# Reshaping a minibinder for phosphoenolpyruvate–glycerone phosphotransferase

The starting design is a 63-residue minibinder that lays a helix and a loop across phosphoenolpyruvate–glycerone phosphotransferase from Eubacteriales.

Target: MMKITGKIYAEYLAEAYQYIHDKGDYITELDSATGDGDHWSNMDMGFHRLAEMKFELADMPMDQLLKKVGMTMMSVIGGSSGVLYGGAYIAASKVVAGKNELSLAELCDVLNAMLTDIQERGKAKPGMKTMIDALAPAVERFKLGLVNKENIESIFSEIKQVAADGAEATKGMEAVKGRASYQKNKGVGHLDPGAVTMSYQIGVLCDVISKEIKAE

Starting binder: DEEFRALITRALEKLFERFDDDEDIEKFISLKAQLEREDGDDFDWSGSWSLEEIEELLKRFER

Predicted complex (target, then binder):
Amino acid sequence: MMKITGKIYAEYLAEAYQYIHDKGDYITELDSATGDGDHWSNMDMGFHRLAEMKFELADMPMDQLLKKVGMTMMSVIGGSSGVLYGGAYIAASKVVAGKNELSLAELCDVLNAMLTDIQERGKAKPGMKTMIDALAPAVERFKLGLVNKENIESIFSEIKQVAADGAEATKGMEAVKGRASYQKNKGVGHLDPGAVTMSYQIGVLCDVISKEIKAE
Amino acid sequence: DEEFRALITRALEKLFERFDDDEDIEKFISLKAQLEREDGDDFDWSGSWSLEEIEELLKRFER
Repeated sequence: MMKITGKIYAEYLAEAYQYIHDKGDYITELDSATGDGDHWSNMDMGFHRLAEMKFELADMPMDQLLKKVGMTMMSVIGGSSGVLYGGAYIAASKVVAGKNELSLAELCDVLNAMLTDIQERGKAKPGMKTMIDALAPAVERFKLGLVNKENIESIFSEIKQVAADGAEATKGMEAVKGRASYQKNKGVGHLDPGAVTMSYQIGVLCDVISKEIKAE
Repeated sequence: DEEFRALITRALEKLFERFDDDEDIEKFISLKAQLEREDGDDFDWSGSWSLEEIEELLKRFER
């Protein structure tokens, strides 16, 4: 039975850092079309700090790891992303209080708590051209796969795909929030950089988990 | 203004040192959201903190 440990989650965070870091020019190009051009640098700074903490995090119980990640993101990531990511991780830590390692169902609960917190704190719903547009379909797909007792490798392959599709779908959406909402067409024709970076995180998480499943 | 934002930043630093209490965590989130709020943001991140409330919070961390 697979469990998500601090070691696995810390590996995920380090790989997410590397992925986002390597996409810096692209993310900044997306952000410049509808934003102020600093989304990548904010995310890079926060994930760099988390990657530096890899050994520290790897030895933590999962509930404490999630709390530590949330506090770190809140303090290091600037702009609304820091508030949303930080708050989300802190909310997630509470739903798994006392857990040293997580089942896949508990990981789903973590992602769902993040989704709920971001929607409430950010006053956002799917379709509003935000990070929710990647995260919401991912959480929905995860829940469905668990309820239907689907093959675990298939679940994570599908989660990765729906998160990417959700980010891509933001291209056709009108922005309700943020700088893009001030544009004449409210950002239609451009991807939301927050949804893109969320889809990257989800994709890396799925890849790390799939790798761990195969190693068993 | 600039002085008010500096006060919020100091409160955030003190709260960060003491992340053991759920109430202090929520205060941190609320202050961070107020600091990061921009014109045109339609998000209801948190309530608003007054200068007096922040000064009282800082006094609590003096010992």

The binder's F16, F19, I25, F28 and I29 gather around target M71 and M74. Along the binder's second helix, E26 pairs with target K94, while K32 and E36 hydrogen-bond to the target's backbone. In the following loop, F43 rests against target G122 and K177, and W45 covers target S80, V83 and L84.

All structures and outcomes here come from a structural model, so they are plausible predictions that no experiment has checked. Each candidate adds swaps to the baseline, the best binder so far.

## E36A and F43Y

This candidate is predicted to bind more tightly. A36 gives up the glutamate's hydrogen bond to target G79 but stays against it. Y43 keeps the old ring's contacts and adds target S80 and L84, while D44 gains a salt bridge to target K123. Broader loop contact may explain the gain, though neither swap is isolated. Both enter the baseline.

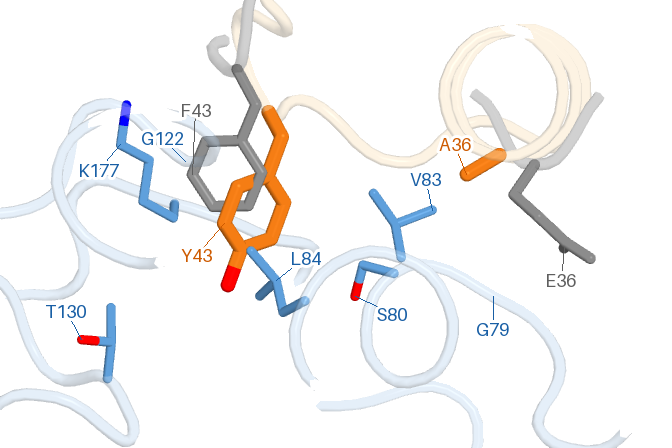
F43Y and E36A, with old side chains in gray, new ones in orange, and target residues including G79, S80 and L84 in blue. Dashes in these pictures mark polar contacts in a single prediction; the text goes by what most predictions agree on, which may be fewer bonds.

## K32F and D44E

Predicted affinity is far lower, so the baseline stands. K32 donates hydrogen bonds to the backbone of target M74 and I77, which phenylalanine's ring cannot do. E44 keeps the charge that pairs with target K123 but lengthens its reach. The candidate has no reliable placement, so either explanation is an inference.

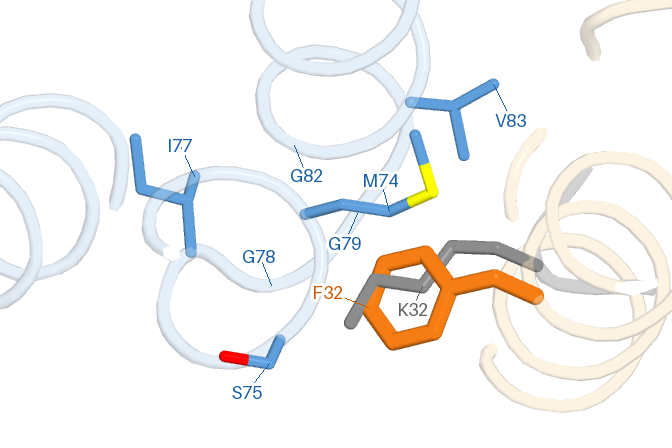
K32F beside target M74, S75, I77 and V83.

## E26M and W45M

The modelled interface deteriorates sharply, and both swaps are dropped. One methionine removes the charge facing target K94; the other replaces a broad ring lying on target S80, V83, L84 and R121. Either loss could explain why the binder no longer settles into a clear position.

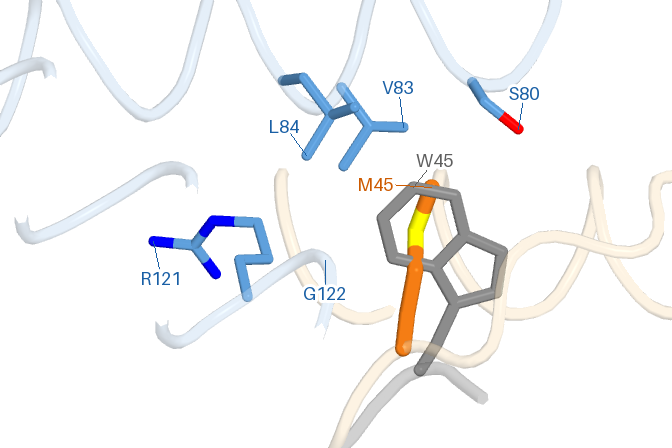
W45M near target S80, V83, L84 and R121.

## D42Q and W45V

This pair is predicted to bind more weakly and is set aside. In the baseline, D42 touches target Y182 and W45 spans the patch around target V83. Valine is probably too small to cover that surface, although the new arrangement is too uncertain to tell.

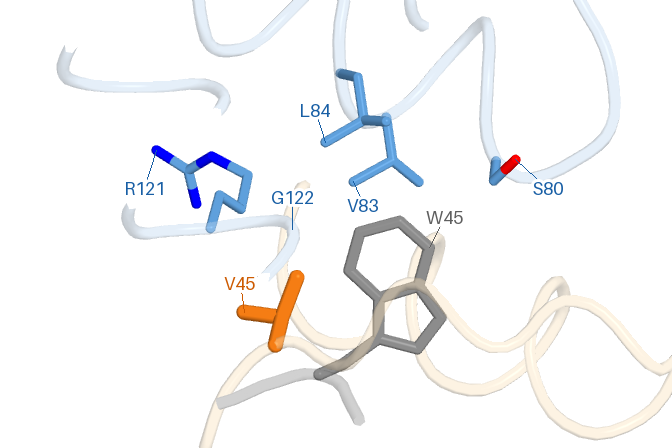
W45V near target S80, V83 and L84.

## F19M and D42W

Together these swaps are predicted to be beneficial, and both carry forward. M19 touches target M71 and M74, as phenylalanine does. W42 trades contact with target Y182 for a backbone hydrogen bond to target G178. That bond needs no particular side chain, suggesting a shift in the loop. Elsewhere, D22 gains a salt bridge to target K94 as D44 loses its own.

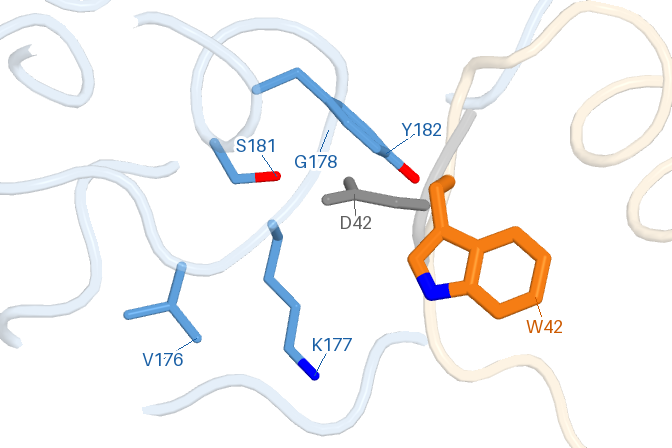
D42W beside target K177, G178 and Y182.

## I29Y and A36T

Binding is predicted to be much weaker, leaving the baseline unchanged. I29 sits against target M74 and R121, and A36 against target G79. Both replacements are bulkier and may crowd this close-fitting helix face, but no dependable complex emerges to confirm it.

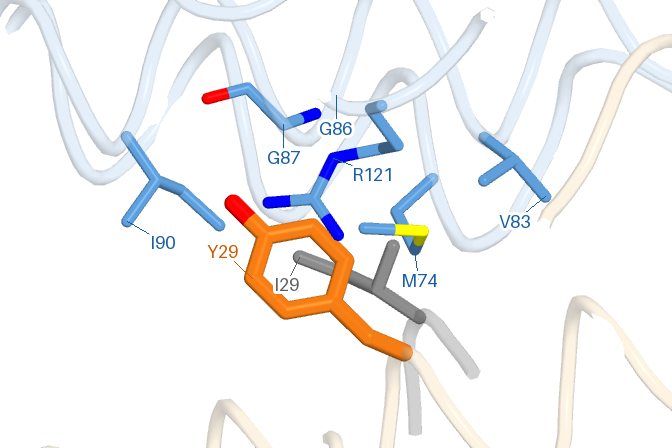
I29Y among target M74, V83, I90 and R121.

## E26D and Y43Q

These swaps are predicted to be strongly deleterious and are discarded. E26, now paired with target R121, becomes shorter, while position 43 loses the ring that lies between target L84, G122 and K177. With the binder's position unresolved, lost reach and lost packing are both plausible causes.

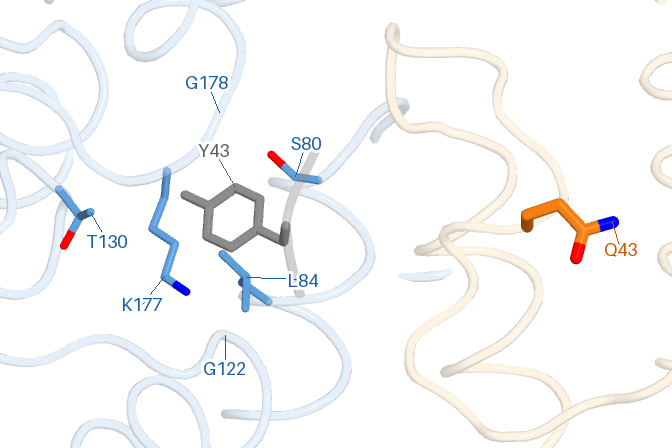
Y43Q laid onto the earlier design's pose, near target L84, G122 and K177.

## D20E and W42D

Predicted affinity falls steeply, and the baseline keeps D20 and W42. D20 has no lasting target partner, and W42 bonds to target G178 through its backbone, which aspartate could also do. These contacts do not explain why the candidate lacks a convincing placement.

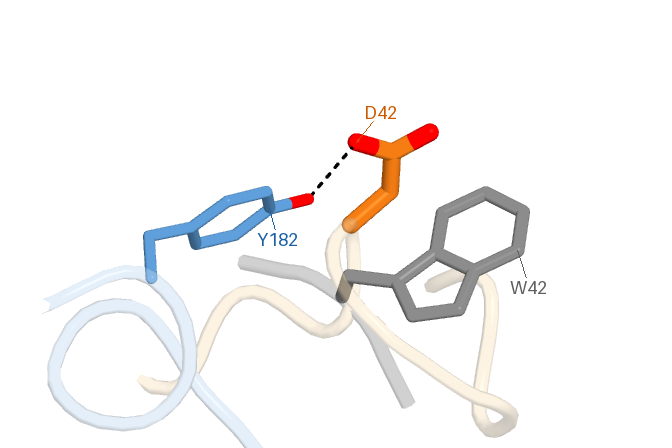
W42D with target Y182.

## E26M and Y43R

This candidate is predicted to bind far more weakly and is not kept. Methionine cannot maintain the salt bridge to target R121. Arginine replaces a well-packed ring with a positive charge near target K177, which may repel it. The model offers no trustworthy arrangement to separate these effects.

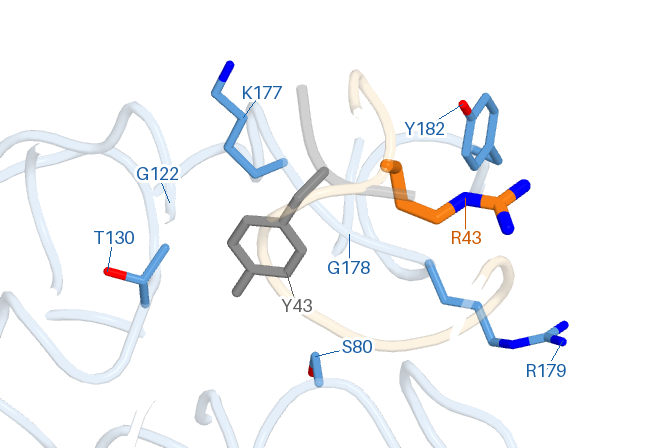
Y43R near target K177, G178 and R179.

## F16Y and M19I

The modelled interface improves, and both swaps join the baseline. F16 touches only target S75 at this stage, whereas Y16 also reaches target M71 and M74. I19 keeps target M71 but lets go of M74, and K32 gains a hydrogen bond to the backbone of target S75. The pair may share the methionine-rich surface more effectively.

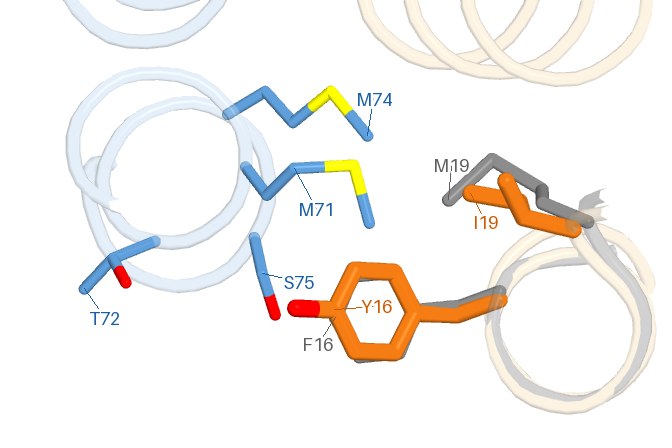
F16Y and M19I against target M71, M74 and S75.

## R37K and W42D

Predicted affinity is higher, making this the new baseline. Neither residue at position 37 holds a target contact. W42, which by now lies on the patch around target V83 and L84, gives way to an aspartate whose backbone bonds to target G178. D41 picks up target S80, and Y43 target T130, so the loop may seat better. W42D also appears in the much weaker prediction with D20E, which suggests that the accompanying sequence matters.

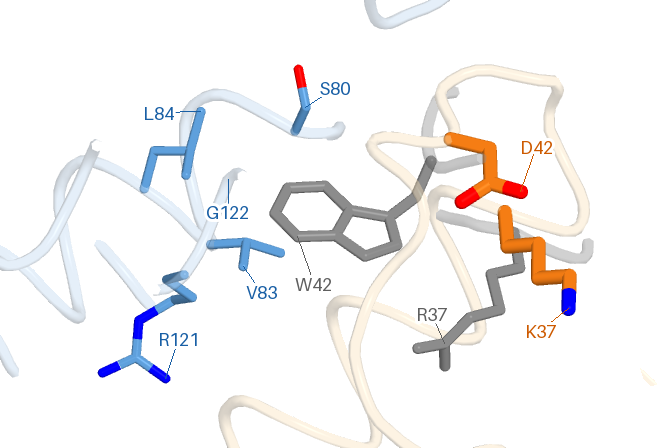
W42D and R37K, with target S80, V83, L84 and R121.

## Y43S and W45Y

The modelled interface deteriorates badly, and neither swap is retained. S43 holds none of the tyrosine's contacts, while Y45 leaves target S80, V83 and L84 and only grazes R121. Neighboring D42 and D44 lose backbone hydrogen bonds too, as though the original rings anchor the whole loop.

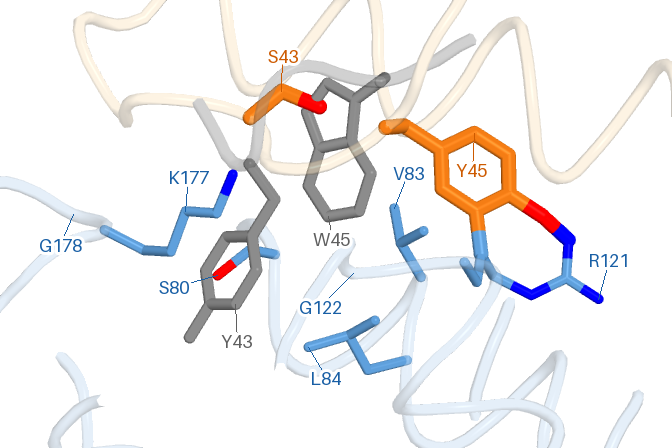
Y43S and W45Y near target V83, L84, R121 and K177.

## F28W and Y43F

This pair is predicted to be highly deleterious, so the baseline holds. W28 exchanges target S75 for M71, and Y16 loses its hydrogen bond to target M71 and its packing on M74 and S75, perhaps displaced by the larger ring. F43, lacking the hydroxyl, loses target G122 and T130. Either site could account for the drop.

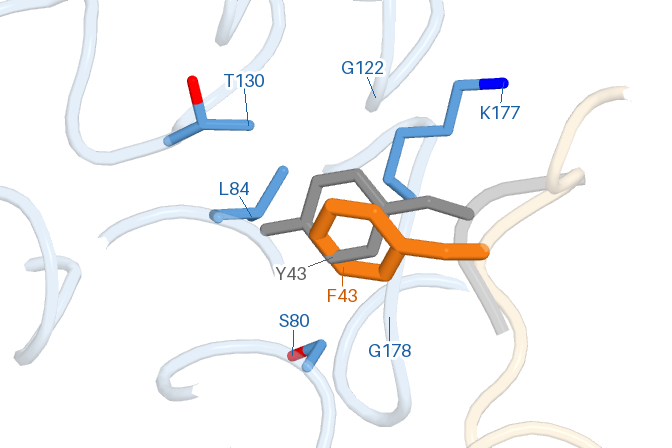
Y43F among target L84, G122, T130 and K177.

## E26R and D44Y

Much weaker binding is predicted, and the swaps are dropped. E26 and D44 form salt bridges with target R121 and K123, respectively. Reversing one charge and erasing the other probably suits this positive surface poorly, and the binder finds no well-defined position.

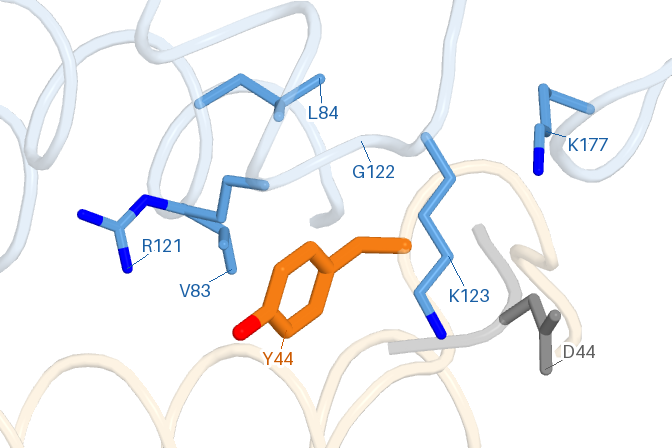
D44Y laid onto the earlier design's pose, near target R121, G122 and K123.

## F28Y and K37E

Predicted affinity is lower, so the baseline stays. Y28 keeps target M74 and S75, and position 37 still has no regular partner. Farther away, D41 loses its hydrogen bonds to target S80 while D42 gains one to target Y182. Contacts at the swapped positions leave the decline unexplained.

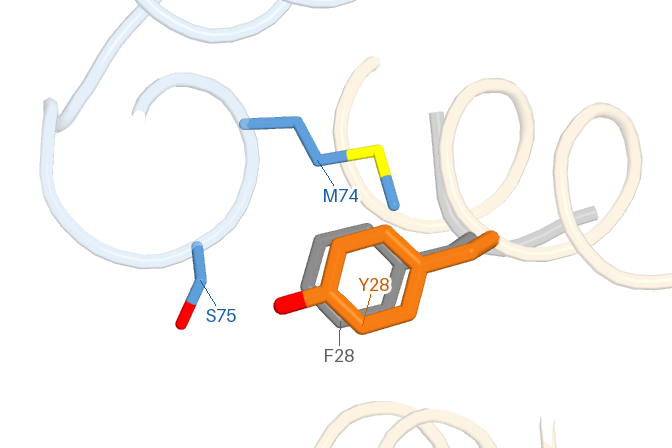
F28Y beside target M74 and S75.

## E26Y and D44F

This candidate is predicted to bind much more weakly and is set aside. The salt bridges to target R121 and K123 disappear. Y26 merely brushes target K94, while F44 moves onto target S80, V83, L84 and R121. That new packing apparently cannot compensate, and Y16 and I25 also lose target M74.

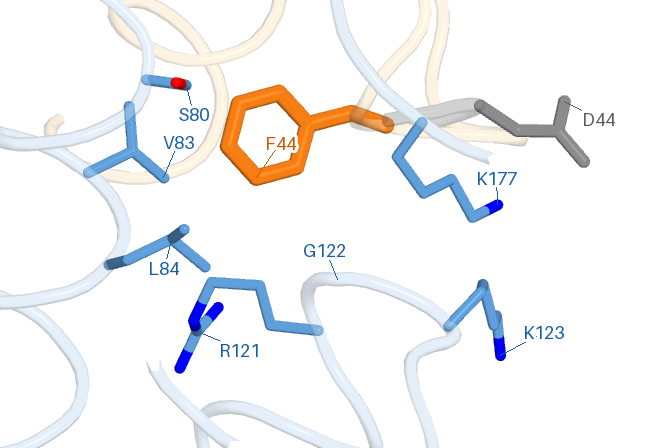
D44F near target V83, L84, R121 and K123.

## Y43I and W45V

The modelled interface deteriorates greatly, and the baseline remains. I43 touches target S80, V83 and L84 but abandons G122, T130, K177 and G178, while V45 makes no sustained contact. Both replacements are hydrophobic, so size and shape seem to matter here as well.

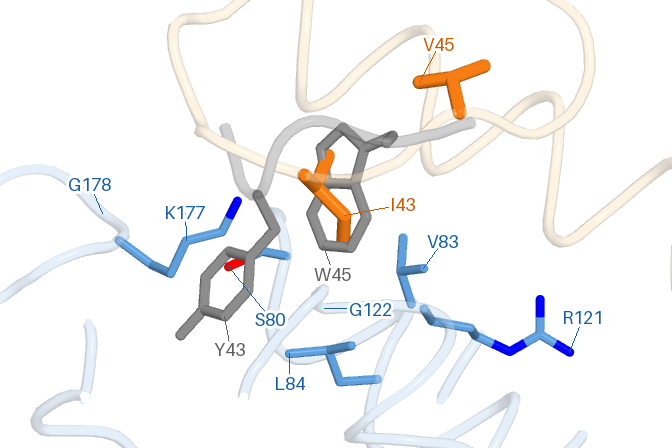
Y43I and W45V near target S80, V83, L84 and K177.

## The final design

The best design is the baseline reached with R37K and W42D. It differs from the start by F16Y, F19I, E36A, R37K and F43Y, and is predicted to bind far more tightly.

Final binder: DEEFRALITRALEKLYERIDDDEDIEKFISLKAQLAKEDGDDYDWSGSWSLEEIEELLKRFER

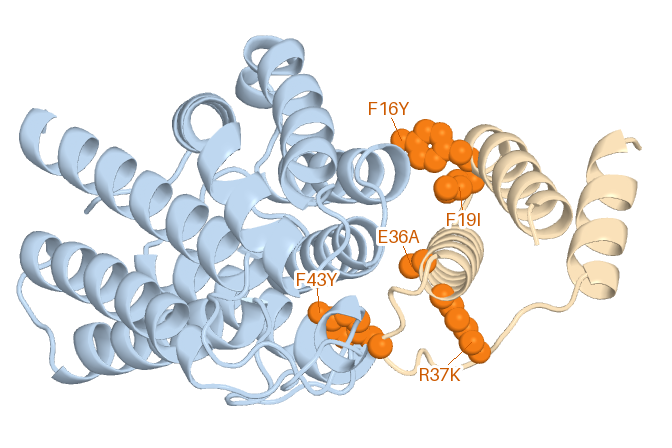
The final complex, with the target pale blue, the binder pale orange and side chains that differ from the start as orange spheres.

## What this target wants

The predictions favor large aromatic residues in the binder's loop: Y43 reaching from target L84 to T130 and K177, and W45 over target S80, V83 and L84. Around target M71 and M74, they favor hydrophobic packing from Y16, I19, I25, F28 and I29.

They also favor acidic D22, E26 and D44 opposite target K94, R121 and K123, a lysine at 32 to bond with the target's backbone, and a small residue at 36 against target G79.

Because the swaps come in pairs, individual preferences remain inferences. Still, the predictions argue against shrinking Y43 or W45, removing the charges at 26, 32 or 44, and adding bulk at 28, 29 or 36.